Designing a nanobody against YukD

The target is YukD, a small ubiquitin-like protein from Eubacteriales. Its site combines exposed hydrophobic side chains on strands with neighbouring loops and a short helical stretch. The binder is a 119-residue nanobody, numbered sequentially rather than by an antibody scheme. Every structure, gain, loss and tie described here is computed, not measured.

Target sequence: MEKILAEISVPAIGKSYDVFLPKSITVAQAIRMLNQVFEGLNTEYFKDASEMFLCDKDNGVIYNPEEQIWETRITNGSKLLLI

Starting nanobody: QVQLVESGGGLVQAGGSLRLSCAASGYTDGISFVGWYRQAPGKERELVAGIRVRSGSTYYADSVKGRFTISRDNAKNTVYLQMNSLKPEDTAVYYCAAHSTRPRPSEYWGQGTQVTVSS

This is the structural model for those sequences.
Amino acid sequence: MEKILAEISVPAIGKSYDVFLPKSITVAQAIRMLNQVFEGLNTEYFKDASEMFLCDKDNGVIYNPEEQIWETRITNGSKLLLI
Amino acid sequence: QVQLVESGGGLVQAGGSLRLSCAASGYTDGISFVGWYRQAPGKERELVAGIRVRSGSTYYADSVKGRFTISRDNAKNTVYLQMNSLKPEDTAVYYCAAHSTRPRPSEYWGQGTQVTVSS
Repeated sequence: MEKILAEISVPAIGKSYDVFLPKSITVAQAIRMLNQVFEGLNTEYFKDASEMFLCDKDNGVIYNPEEQIWETRITNGSKLLLI
Repeated sequence: QVQLVESGGGLVQAGGSLRLSCAASGYTDGISFVGWYRQAPGKERELVAGIRVRSGSTYYADSVKGRFTISRDNAKNTVYLQMNSLKPEDTAVYYCAAHSTRPRPSEYWGQGTQVTVSS
């Protein structure tokens, strides 16, 4: 399974993480995976993954939750926001 | 299905303030996130501030944190961007965008409003 390495900034907790994302999962699945990691830090903010978005940190493009990672412009070295 | 209309842009001196409005009409029930974006000539568009509709949680780009405030009036389906302590580098066309995940992922954009900050 191919993966890409992205930097995920999480403004709600003020930190960034290097994360491997499988290319064959959807953006929605990636958000759920990330939410599970962060839910213990701020339950109210992360309680509903369907309200969260993954977007490009530089241009603010919000990725379509139904697309698989390989279908997006996300690639190795991408800088992303989880908001 | 959703129409967005921005207003409140204009010319202002550095240090001044403007309040932008984004009025939404149409089938707005599925909107989950509203963002203000800006684009200066020759630059990439950037997300400046955003608000999650149900929770009210906000996001701000580092370049505007402490100076800009996003808010929403649920009764009017209107999102505001209060811009204080404006700088010449804030000069851009400002767009609001509404994002929905239900019934399917959708994205709606306004036509934009010009903000010009003179020194």

At the start, the binder's Phe33 in CDR1 rests on the target's Phe53, Ile62 and Ile83, while its framework Tyr37 hydrogen-bonds to the backbone of target Gly60. In CDR2, Arg54 forms a salt bridge with target Glu51.

Round 1 makes R52Y in CDR2, and the design ranks far lower than the start. Arginine hydrogen-bonds to the backbone of the target's Tyr45 and Glu51, whereas tyrosine lies against target Pro11, Ala12 and Ile83. The nanobody shifts and loses its Tyr37 hydrogen bond, suggesting that the rigid ring does not fit the original arrangement.

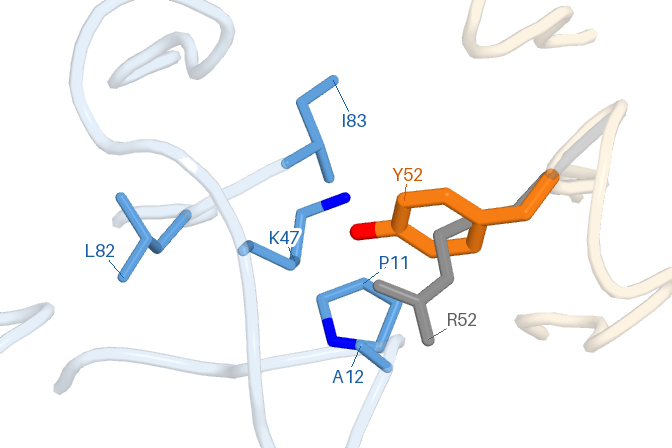
R52Y near target Pro11, Ala12 and Ile83, with the old binder overlaid on the new pose, the old side chain gray, the new one orange and target residues blue. These views use one predicted model apiece and draw its polar contacts as dashes; some don't hold up in repeat predictions, and the text doesn't count them.

Round 2 tries Y59T, also in CDR2, which is predicted to destabilize the complex greatly. Tyrosine covers the target's Pro11, Leu81 and Ile83; with threonine, the model cannot place the nanobody reliably. The short side chain probably cannot span this hydrophobic patch.

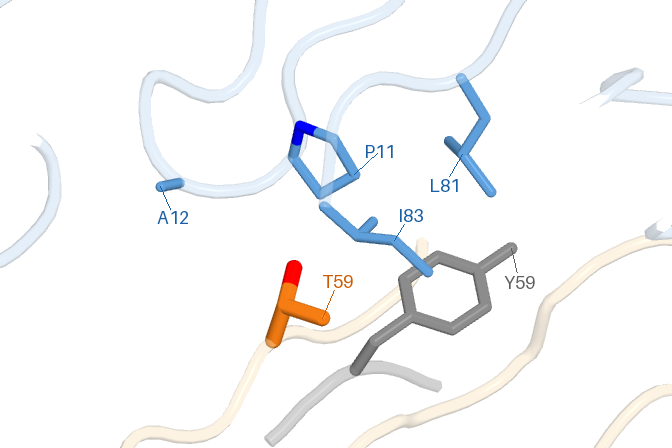
Y59T with target Pro11, Ala12, Leu81 and Ile83.

In round 3, S57A in CDR2 is predicted to be harmless but no help. Both residues touch target Tyr45, so the serine hydroxyl seems dispensable. The starting design stays.

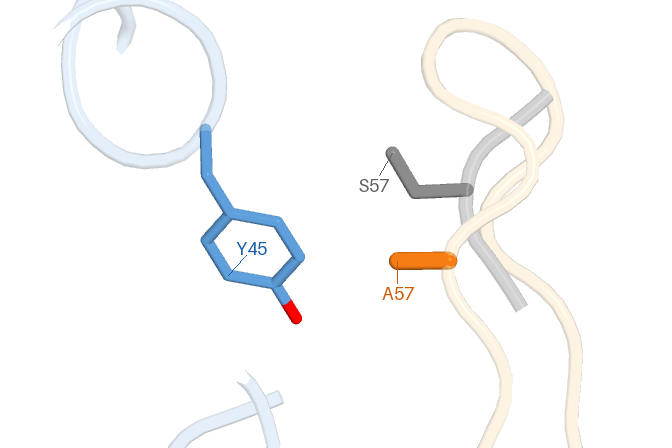
S57A beside target Tyr45.

Round 4 puts P105F into CDR3, and the design ranks higher, becoming the best design so far. Proline contacts the target's Pro65 and Glu66, while phenylalanine lies along Ile62, Asn64 and Pro65. The broader ring plausibly buries more of this loop's nonpolar surface.

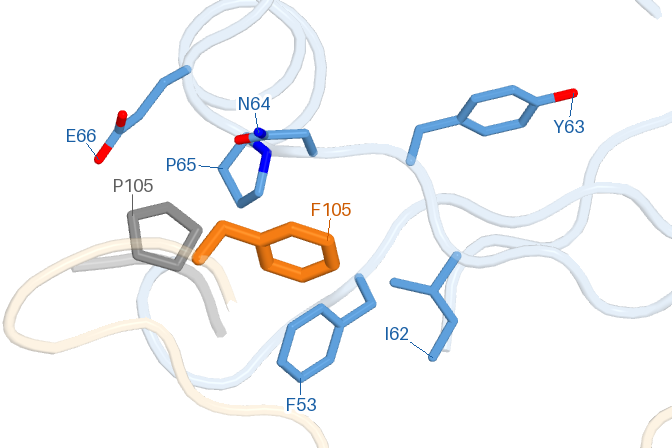
P105F against target Phe53 and the Ile62 to Glu66 loop.

With S55N in CDR2, round 5 scores level with the best design so far and is not kept. Serine's hydrogen bond to target Glu51 gives way to a glancing contact with Tyr45. Other contacts rearrange and may compensate, including a new hydrogen bond from binder Thr101 to the backbone of target Ser50.

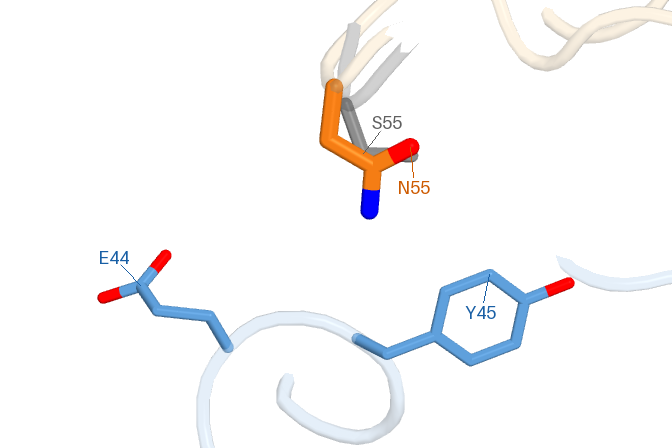
S55N near target Glu44 and Tyr45, with the old binder overlaid on the new pose.

Round 6 pairs Y59A with F105L, and the design is far less likely to bind, by the model. Alanine gives up the target's Leu81 and Ile83, touching Pro11, Ala12 and Tyr45 in a shifted pose. Leucine keeps target Ile62 and gains Phe53 but leaves Asn64 and Pro65. Both substitutions remove a ring, and their effects cannot be separated.

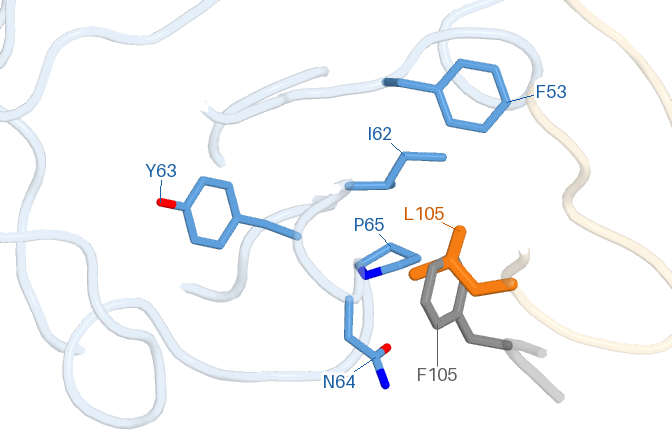
F105L with target Phe53 and Ile62 to Pro65.

Round 7 makes S57Y, which is predicted to stabilize the complex and is carried forward with P105F. Tyrosine keeps serine's contact with target Tyr45 and also reaches target Glu44. Since alanine changed nothing, the ring's extra reach is a reasonable explanation.

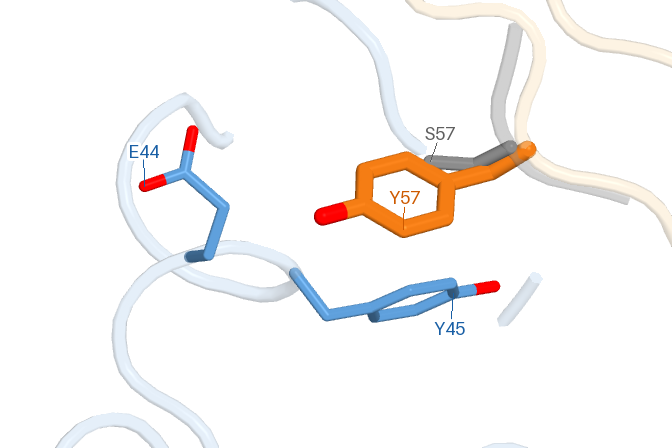
S57Y beside target Glu44 and Tyr45.

I31K in CDR1, the substitution of round 8, leaves the ranking about the same and is set aside. Isoleucine has no consistent partner, while lysine touches and hydrogen-bonds to target Ser50. Such a bond may be worth little when water can serve equally well.

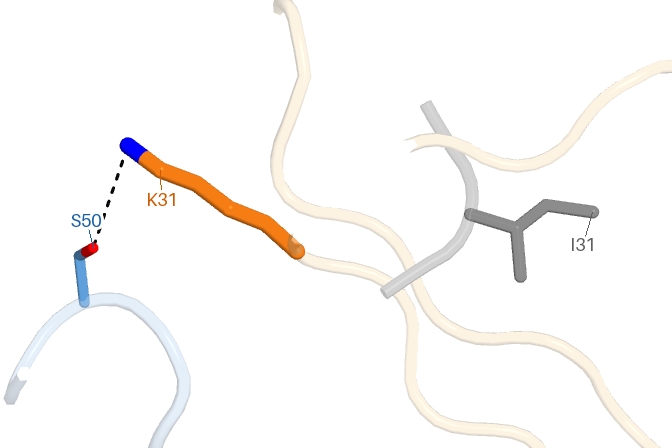
I31K near target Ser50, with the old binder overlaid on the new pose.

Round 9 combines S32D in CDR1 with Y59D and scores far below the best design so far. Asp32 sits more firmly on target Phe53 than serine does. Asp59 forms a salt bridge with target Lys57 and keeps Leu81, but loses Pro11 and Ile83. Either charge could be costly beside hydrophobic surface, and the salt bridge does not rescue the pair.

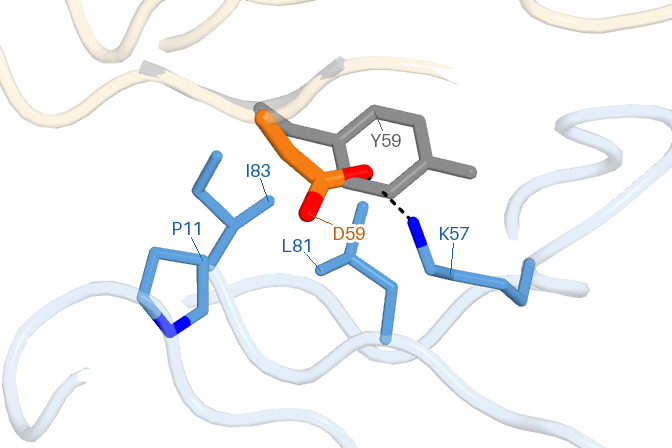
Y59D with target Pro11, Lys57, Leu81 and Ile83, with the old binder overlaid on the new pose.

In round 10, R52L is predicted to be harmless, with no gain to carry forward. Arginine's hydrogen bonds to target Tyr45 disappear, and leucine rests on target Glu51 and Phe53. Nonpolar contact apparently compensates, so this position need not be charged.

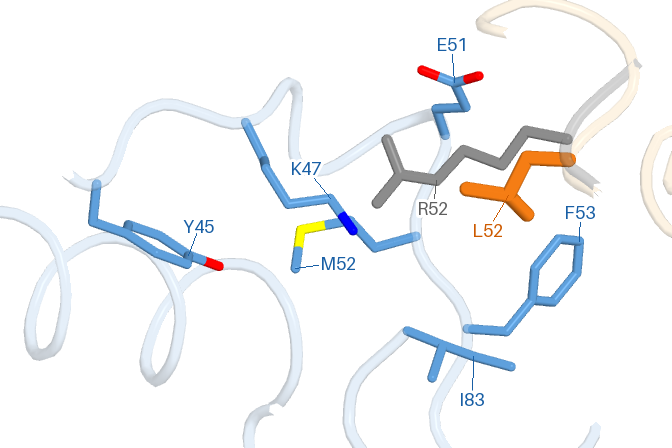
R52L among target Tyr45, Glu51, Phe53 and Ile83.

Round 11 tries F105S, which ranks lower. Where phenylalanine covers the target's Ile62, Asn64 and Pro65, serine only grazes the latter two, probably leaving the loop's nonpolar surface exposed.

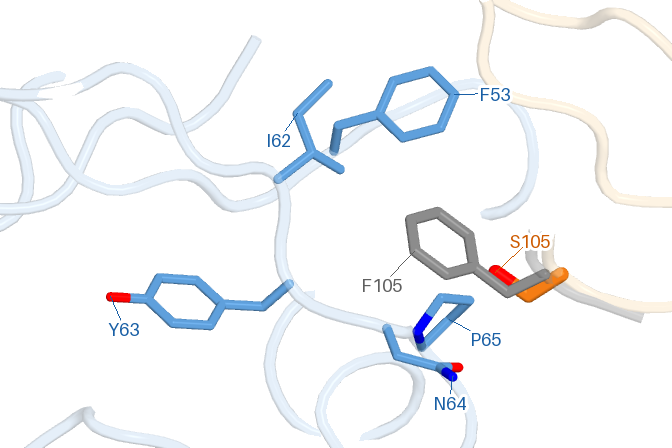
F105S with target Phe53 and Ile62 to Pro65.

Round 12 brings S55L, and the design is about as likely to bind, by the model, so serine stays. Leucine trades the hydrogen bond to target Glu51 for contact with target Glu44, while binder Ser32 picks up a bond to Glu51. As with asparagine, the position appears tolerant.

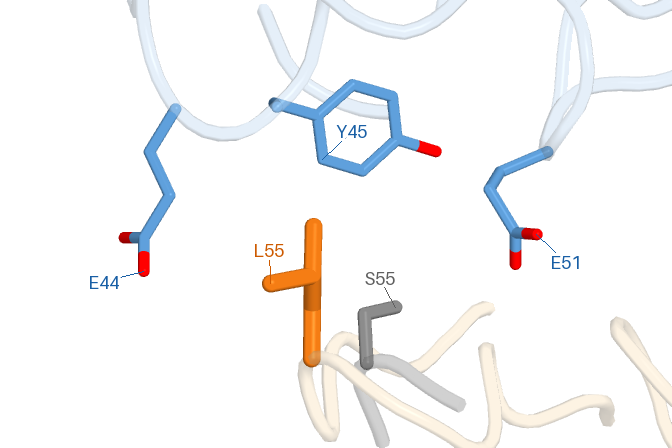
S55L with target Glu44, Tyr45 and Glu51.

F105N, in round 13, is predicted to be harmful. Of the ring's three partners on the target, asparagine retains only Pro65. A polar amide seems a poor replacement for a broad hydrophobic face.

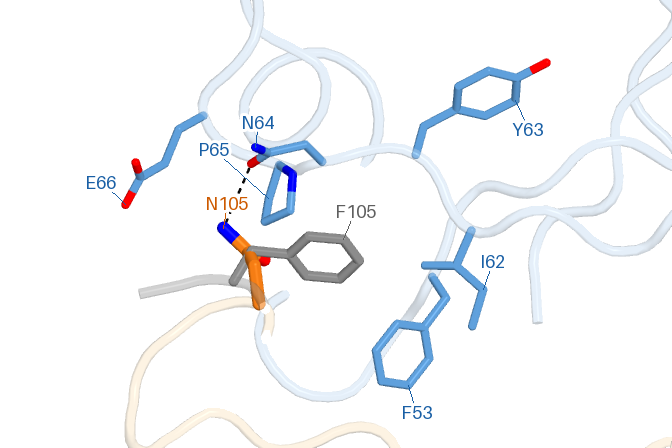
F105N with target Phe53 and Ile62 to Glu66.

Round 14 makes H99V in CDR3, which scores above the best design so far and joins P105F and S57Y. Histidine touches target Ile62, whereas valine touches Phe53. A compact nonpolar group may suit this hydrophobic surface better than a polar ring, though the exchange of contacts alone does not explain the gain.

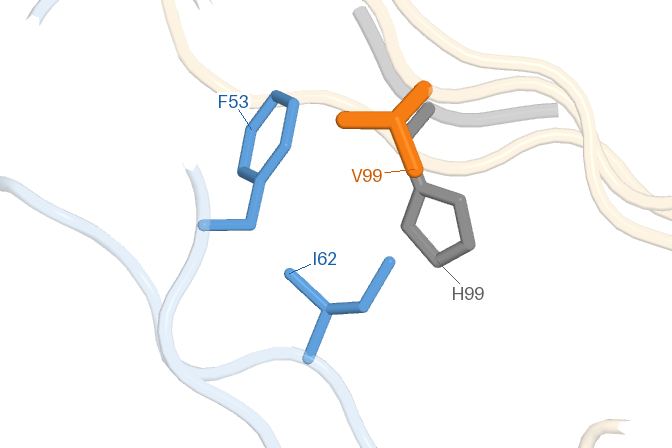
H99V beside target Phe53 and Ile62.

In round 15, F105A ranks far lower. Alanine reaches only target Pro65, abandoning Ile62 and Asn64. Being nonpolar is apparently insufficient here without size.

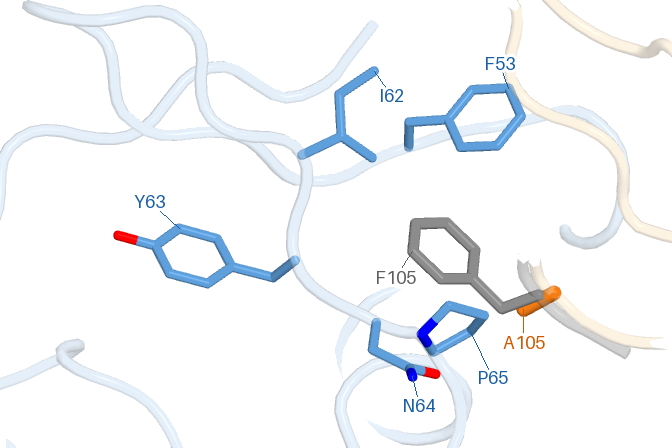
F105A with target Phe53 and Ile62 to Pro65.

Round 16 combines R52A and F105N, which together are predicted to be very harmful. Arginine had held target Tyr45, and phenylalanine the Ile62 to Pro65 loop; without them, no dependable pose emerges. F105N already ranked lower alone, but alanine's share is unknown.

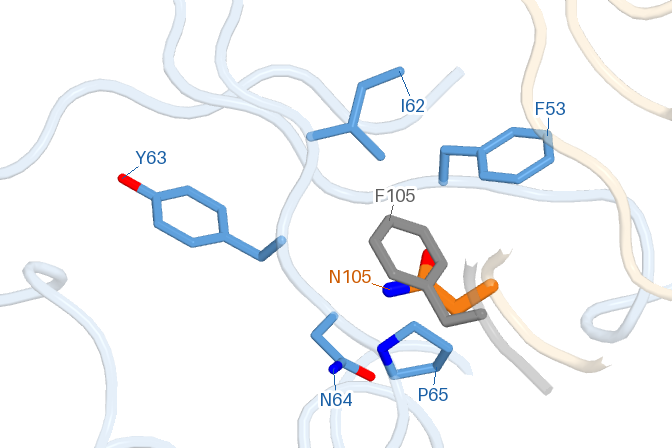
F105N with target Phe53 and Ile62 to Pro65.

Round 17 pairs I31K with R52N, and the design ranks higher, so both are kept. Lysine brushes the target's Glu51 and Phe53, where isoleucine had no steady contact. Asparagine gives up arginine's hold on target Tyr45, hydrogen-bonds to the backbone of Glu51 and Ile83, and nestles against Ile83. Nearby, binder Tyr57 moves onto target Pro11 as binder Tyr59 leaves Pro11 and Ile83, and framework Leu47 gains a backbone hydrogen bond with target Asp58. The earlier tie for I31K hints that asparagine matters more, but R52N is never tested alone.

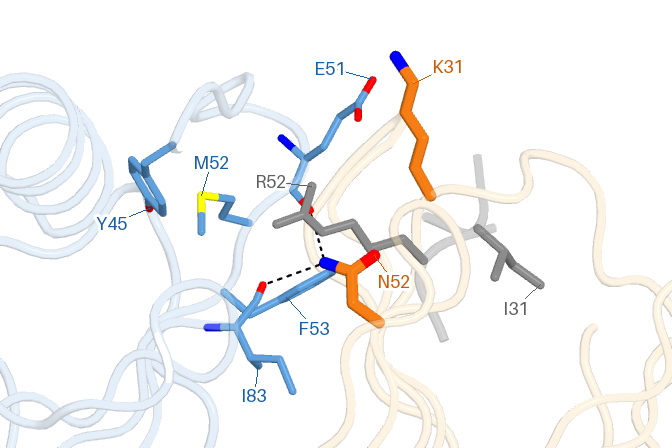
R52N and I31K with target Tyr45, Glu51, Met52, Phe53 and Ile83.

The best design overall carries I31K, R52N, S57Y, H99V and P105F. It ranks far higher than the start, and its interface is predicted with confidence.

Final nanobody: QVQLVESGGGLVQAGGSLRLSCAASGYTDGKSFVGWYRQAPGKERELVAGINVRSGYTYYADSVKGRFTISRDNAKNTVYLQMNSLKPEDTAVYYCAAVSTRPRFSEYWGQGTQVTVSS

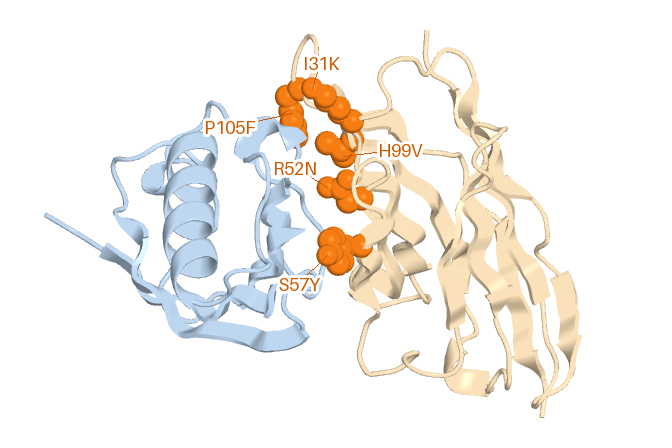
The final complex, with the target pale blue, the binder pale orange and side chains that differ from the start as orange spheres.

For this target, the predictions favor broad hydrophobic coverage with polar contacts around it. The binder's Phe33 and a compact valine at 99 cover target Phe53 and Ile62, and a large ring at 105 follows the target loop from Ile62 to Pro65. Tyrosines suit binder positions 57 and 59, ending on the target's Pro11, Ala12 and Lys47, and on its Lys57 and Leu81, respectively. At binder position 52, leucine is tolerated, and asparagine, alongside Lys31, is favored and reaches the target backbone. The binder's Tyr37, Leu47 and Arg54 supply further polar contacts, although they, like Phe33, are never varied. Binder positions 31 and 55 appear forgiving. The predictions argue against tyrosine at 52, against small or polar residues at 105, and against replacing Tyr59, since every design that does so ranks far lower.